# Reading substitutions in a minibinder against a DUF5753 protein

The target is a DUF5753 domain-containing protein from Burkholderiaceae: MKPIDYVRDHKTAINGVLARFHVQNPRYIPEVVGEAEVVLLVQPEGQVSYFDVFKMEDALTDELHARVTILTEGGLKGSDRDRILSIAQKV

The starting binder has 90 residues: LNHKPLSEMSEDEAVEFVSRVLEHVYEERGITKDELRERLGSIGLKLALKPIYDVFMERYRAAKRGEADSEDVIRELERGIERLIERARQ

Here is the predicted structure of the unmutated complex.
């Protein structure tokens, strides 16, 4: 099963976790980031720290039983932001 | 840097405390988050901070169980952040 199909199959559970953190609009990123098995781009409703993101990653990793890395639209700058936004896929 | 013992912190308080230690070390070393992000990239800084956070949370939980000294754990966190800053400045 491709990672994006796994994410789509779990969309309701993912949205449930994200809502607890006041975060929305998950998209799948088909790029290798660290040791992640799943990379998601999300849109926080307000400011979030890297450490708030790490808490959310831990929650999603537990929920999905796969190592999740979360990128935020506001946390991406410069060429990283342009690249990630250009490859993001709806889930 | 004022704080109560880690064993008296909730997990939310511990996560906020990591942020406070990071800001404290930034100030001591004369560097800003924006400068670090410029040097490492936004994804690079995130990837560098993750293992520091992971080690701290493991050690914080050990301190909650009475298995680690609160001051040792905090010192370890500070040293991890300092090493990150030193590598970013090379």
């Amino acid at each position: 099963m491709k990672p994006i199909d796994y994410v789509r199959d779990h969309k309701t559970a993912i949205n449930g976790v994200l809502a607890r953190f006041h975060v929305q609009n998950p998209r799948y990123i088909p790029e290798v980031v660290g040791e992640a098995e799943v990379v998601l781009l999300v849109q926080p409703e307000g400011q979030v720290s890297y450490f708030d993101v790490f808490k959310m990653e831990d929650a999603l990793t537990d929920e999905l039983h796969a190592r999740v890395t979360i990128l935020t639209e506001g946390g991406l700058k410069g060429s990283d932001r342009d690249r990630i936004l250009s490859i993001a896929q709806k889930v | 840097l004022n704080h109560k013992p880690l064993s008296e912190m909730s997990e939310d308080e511990a996560v906020e405390f990591v942020s406070r230690v990071l800001e404290h070390v930034y100030e001591e070393r004369g560097i800003t988050k924006d400068e670090l992000r410029e040097r490492l990239g936004s994804i690079g800084l995130k990837l560098a901070l993750k293992p520091i956070y992971d080690v701290f949370m493991e050690r914080y939980r050990a301190a909650k169980r009475g298995e680690a000294d609160s001051e040792d754990v905090i010192r370890e966190l500070e040293r991890g952040i300092e090493r990150l800053i030193e590598r970013a400045r090379q």

The target site offers aromatic Y50, F51 and F54, charged K55, E57 and D58, and a patch formed by L71, L76, D80 and I84. Binder helix 3 covers most of it, while helix 1 meets target F51 and K55.

All structures and binding effects here are computed, not measured. Each mutant is compared with its parent, the best design so far.

## I43K/Y53M

What happens when helix 3 trades an isoleucine for lysine and a tyrosine for methionine?

Result: The mutant is predicted to bind far more weakly, and no reliable pose emerges. In the parent, I43 touches target L71, L76, D80 and I84, and Y53 lies against target F51 and F54. Burying a charge or losing a ring could each be responsible.

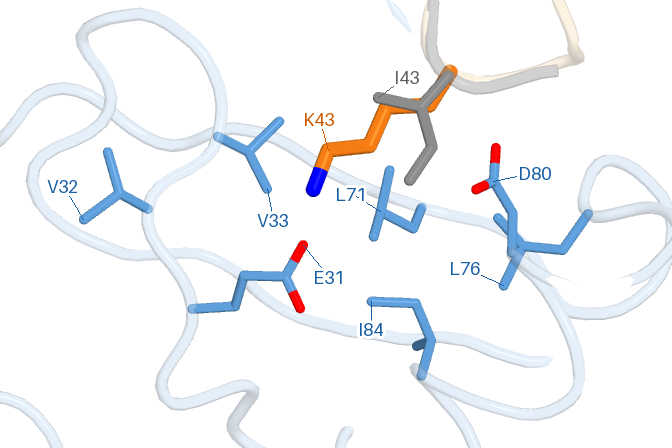
I43K laid onto the parent's pose near target L71, L76, D80 and I84, with the old side chain gray, the new one orange and target residues blue. These views use one predicted model apiece and draw its polar contacts as dashes; only those that persist from model to model count as bonds in the text.

## I43F

How does phenylalanine fare at position 43?

Result: The predicted effect is negative. The ring still meets target L71, L76 and I84 but not D80, which also loses its hydrogen bond with binder S42. The added bulk may displace neighboring residues.

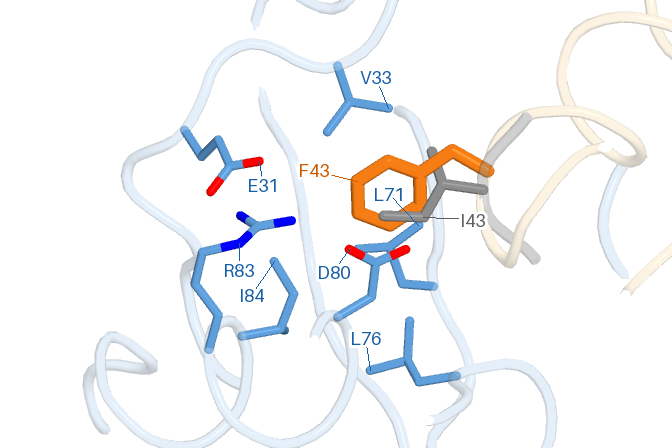
I43F beside target L71, L76, D80 and I84.

## K46H

What if histidine replaces this helix 3 lysine?

Result: The substitution is computed to be favorable, and the mutant becomes the parent. A hydrogen bond replaces the salt bridge to target E57. Histidine keeps target Y50 and F54 and gains T69, giving up L71 and the bond to the I70 backbone. A compact polar ring may suit this partly aromatic, partly acidic surface.

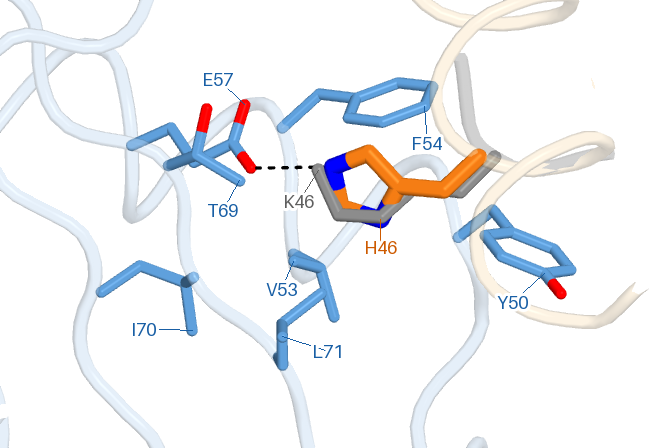
K46H among target Y50, F54, E57 and T69.

## V18G/K33E

What comes of a glycine in helix 1 together with a charge reversal in helix 2?

Result: This mutant is predicted to bind more tightly, so both substitutions join K46H in the parent. Position 18 nearly loses touch with target F51, while E33 rests against target Y50, where K33 had no lasting contact. Binder R37 also gains packing and a hydrogen bond with that tyrosine, and binder S19 bonds to target S49. The helices may settle differently, but neither substitution can be credited alone.

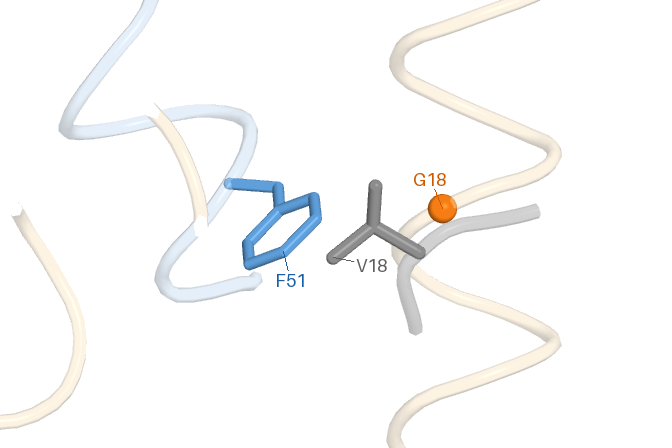
V18G next to target F51.

## Y53F

Does removing this helix 3 hydroxyl matter?

Result: Predicted binding is about the same, and the parent stays. Phenylalanine retains target F51 and F54 and adds K55, suggesting that the ring does the work.

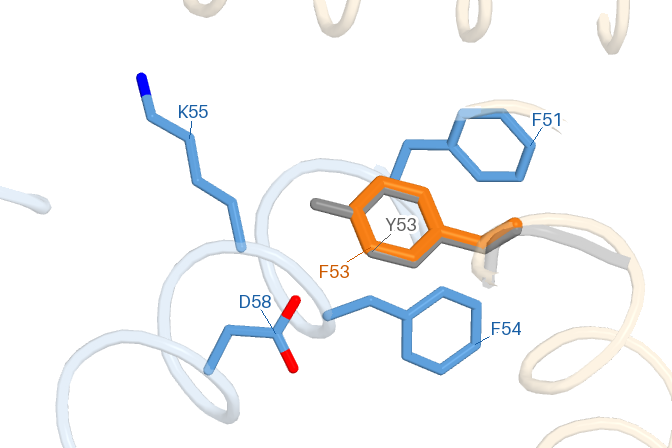
Y53F with target F51, F54, K55 and D58.

## V15K/R37L

What if helix 1 gains a positive charge and helix 2 loses one?

Result: The pair is computed to be unfavorable. K15 loses valine's contact with target F51 and lies against the like-charged target K55. L37 touches target K77 but cannot make arginine's hydrogen bonds to target Y50 and the G75 backbone. Either change could outweigh the hydrogen bonds gained elsewhere.

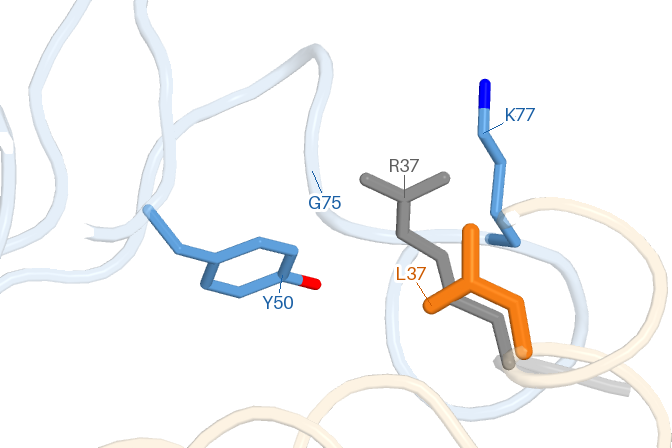
R37L near target Y50, G75 and K77.

## G41P/L47V

How do a loop proline and a shorter helix 3 side chain combine?

Result: Weaker binding is predicted. V47 no longer reaches target V33 and G34, and P41 only grazes the target. Neighboring binder S42 loses its contact with target L76 and its backbone hydrogen bond to target D80. The cause could be shorter reach, a stiffer loop or both.

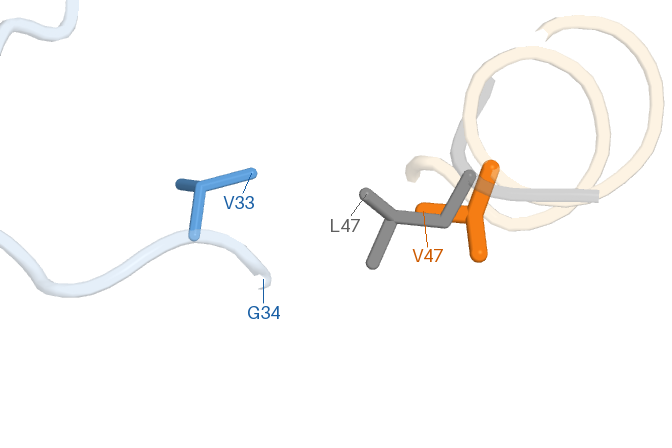
L47V opposite target V33 and G34.

## H46W/K50N

What follows from placing tryptophan and asparagine a turn apart in helix 3?

Result: The predicted effect is strongly negative. Both still touch target F54 and hydrogen-bond to target E57, but lysine's salt bridges to target E57 and D58 disappear. Binder I43 also loses target I84. Crowding by tryptophan may compound the lost charge, though their shares cannot be separated.

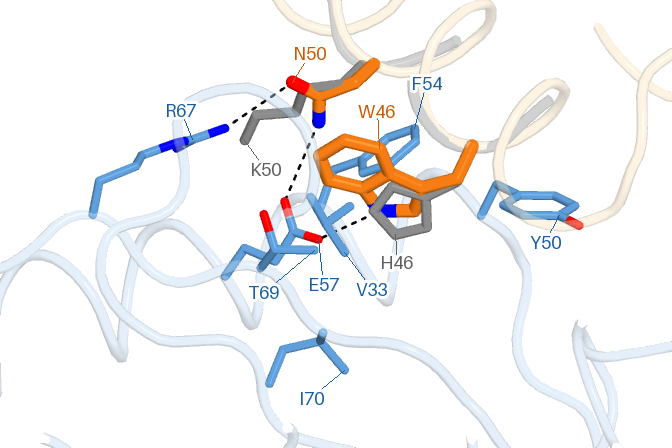
H46W/K50N around target F54, E57, R67 and T69.

## E33W/L45Y

What do large aromatics do at these positions in helices 2 and 3?

Result: The computed effect is neutral, so neither is kept. Both rings lean on target Y50, as their predecessors do. Binder R37 shifts its packing from that tyrosine to target K77 and helix 1 sheds contacts, so gains and losses may cancel.

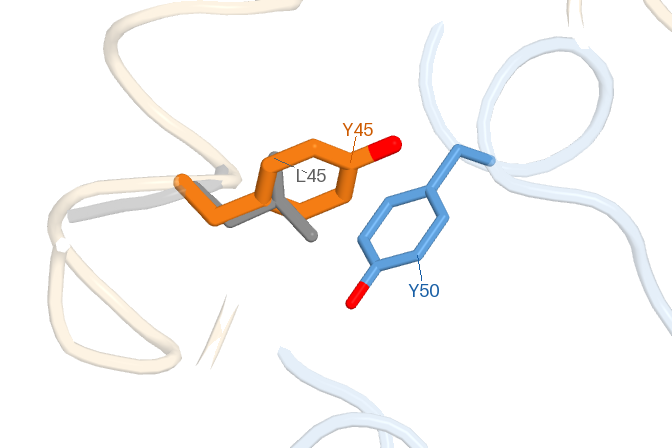
L45Y against target Y50.

## L77V

Does shortening this helix 4 leucine change anything?

Result: Predicted binding hardly moves. Valine loses leucine's contact with target F51, which suggests that this contact is peripheral.

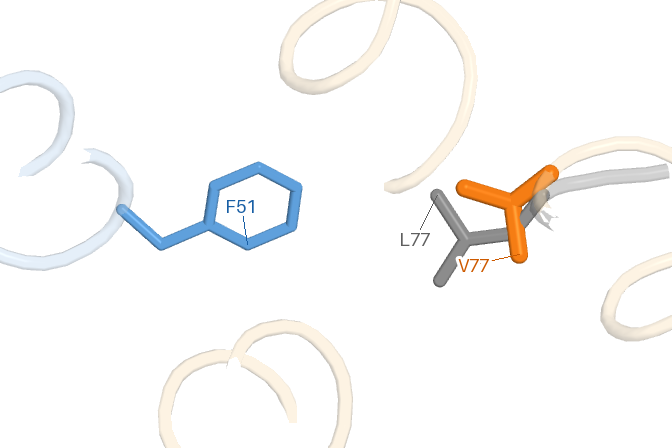
L77V near target F51.

## I43L

What if the branch point moves in this helix 3 side chain?

Result: The mutant is predicted to match the parent. Leucine touches target L71 instead of I84 and preserves the backbone hydrogen bond to target D80. The patch appears to accept either aliphatic shape.

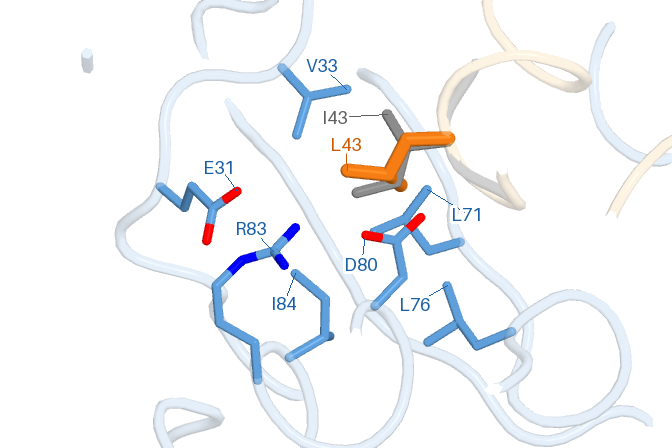
I43L among target L71, D80 and I84.

## K50Y

How does tyrosine compare with lysine at this helix 3 position?

Result: The substitution is computed to be neutral. The salt bridges to target E57 and D58 go, but tyrosine hydrogen-bonds to D58 and still covers target F54. A positive charge therefore seems optional, and its loss alone is unlikely to explain H46W/K50N.

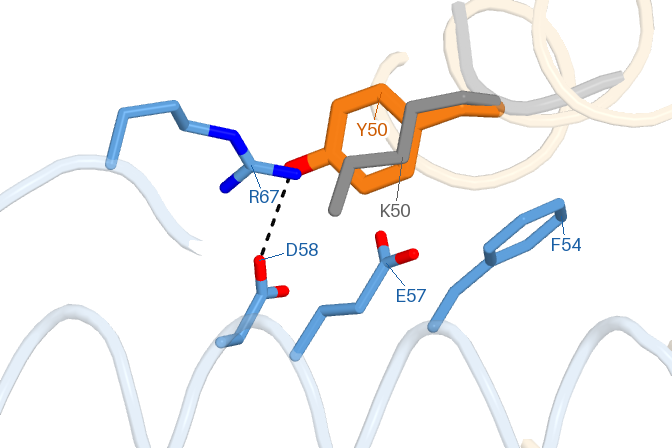
K50Y facing target F54, E57 and D58.

## E33V/H46F

What happens when these polar residues in helices 2 and 3 turn hydrophobic?

Result: No clear change in binding is predicted. Binder V33 only brushes target Y50. F46 gives up target F54, T69 and the E57 hydrogen bond, lying instead against target Y50, L71, T72 and G75. The new packing may compensate.

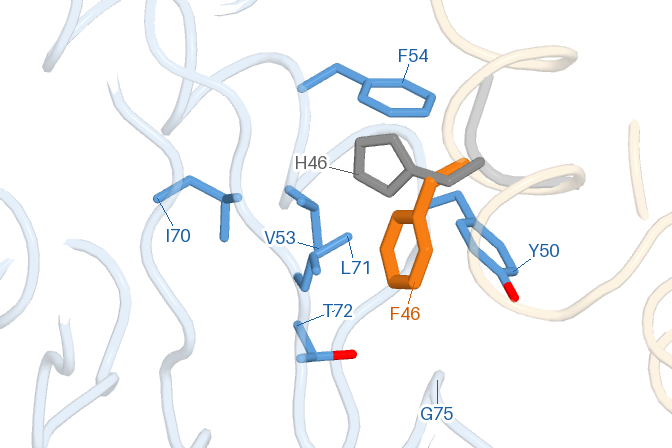
H46F beside target Y50, L71, T72 and G75.

## D12M

What if methionine replaces this helix 1 aspartate?

Result: The predicted effect is negligible. Methionine exchanges the salt bridge to target K55 for packing against target F21 and K55. Binder E11 now pairs with that lysine.

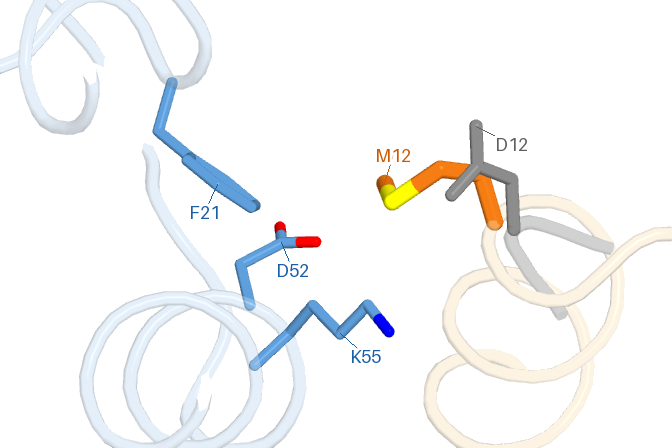
D12M with target F21, D52 and K55.

## L47Q

How does a polar amide fare at this point in helix 3?

Result: Modelled binding stays level. Glutamine only skims target V33 and G34, so leucine's packing there looks dispensable. This hints that proline contributes to the G41P/L47V outcome, although neither is tested alone.

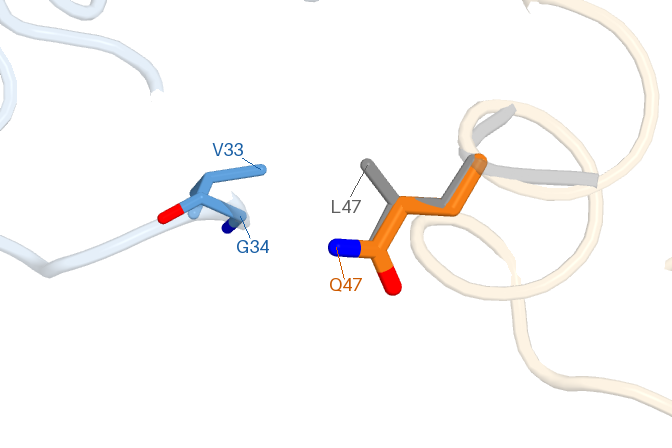
L47Q near target V33 and G34.

## D12A

What if position 12 is trimmed to alanine?

Result: The mutant is predicted to bind about as tightly as the parent. Alanine scarcely reaches target K55, and no replacement salt bridge appears, so the ion pair probably adds little.

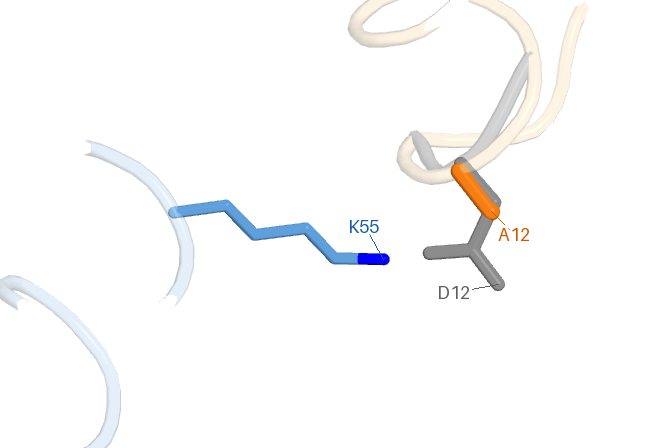
D12A opposite target K55.

## L77I

How does isoleucine compare with leucine in helix 4?

Result: The two are computed to be about equal. Both touch target F51, consistent with their similar size and chemistry.

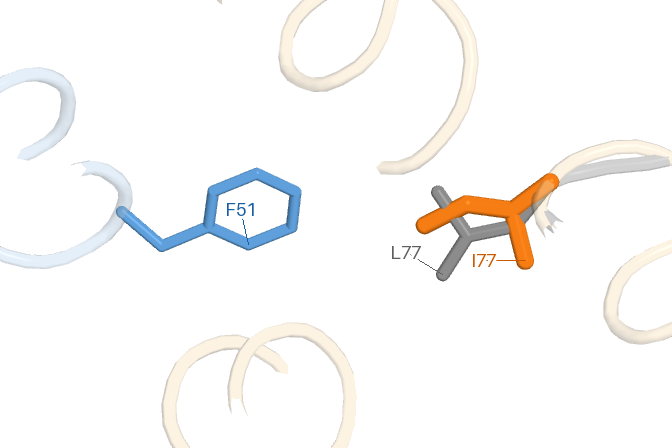
L77I beside target F51.

## L49M

What does a flexible methionine do in the middle of helix 3?

Result: Predicted binding is essentially unchanged, and the parent stays. Methionine keeps target Y50 and F54 and adds F51, while binder I43 shifts from target I84 to L71. The contacts do not explain why wider packing brings no gain.

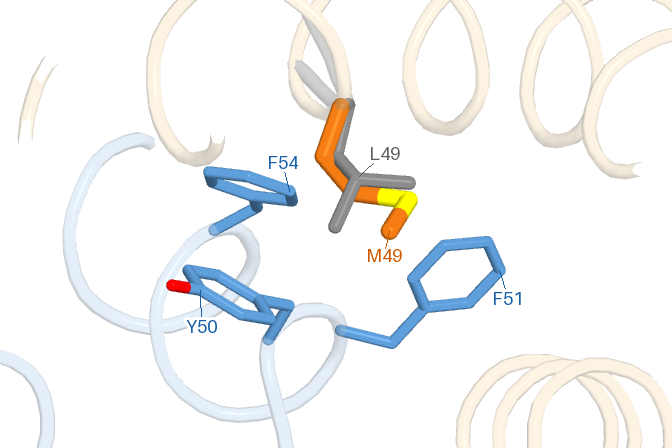
L49M against target Y50, F51 and F54.

## What this target wants from a binder

The best design carries V18G/K33E/K46H and is predicted to bind far more tightly than the start: LNHKPLSEMSEDEAVEFGSRVLEHVYEERGITEDELRERLGSIGLHLALKPIYDVFMERYRAAKRGEADSEDVIRELERGIERLIERARQ

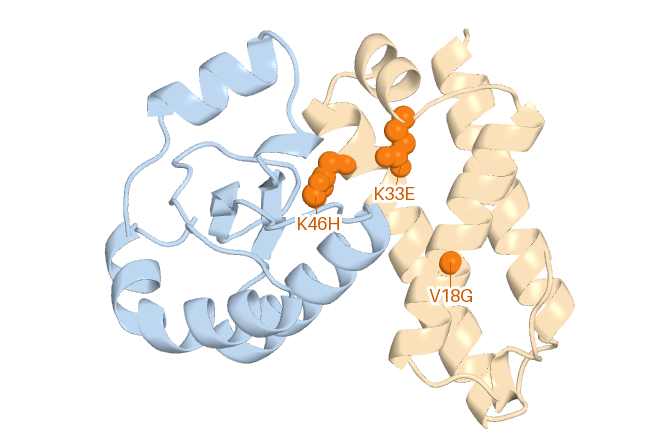
The final complex, with the target pale blue, the binder pale orange and side chains that differ from the start as orange spheres.

The predictions favor hydrophobic cover over target Y50, F51 and F54, supplied by binder V15, L22, L45, L49 and an aromatic ring at 53. On the binder, they prefer isoleucine or leucine at 43 and histidine over lysine at 46, where phenylalanine also serves alongside E33V. Position 50 accepts lysine or tyrosine, each combining packing with a polar contact to target D58.

Around this core, the predictions favor G18 and E33 together, with R37 hydrogen-bonding to target Y50 and G75, and S42 to target K77 and D80. Binder positions 12 and 77 appear tolerant, and 47 accepts glutamine. The changes they disfavor are I43F and the pairs V15K/R37L, G41P/L47V and, most strongly, I43K/Y53M and H46W/K50N.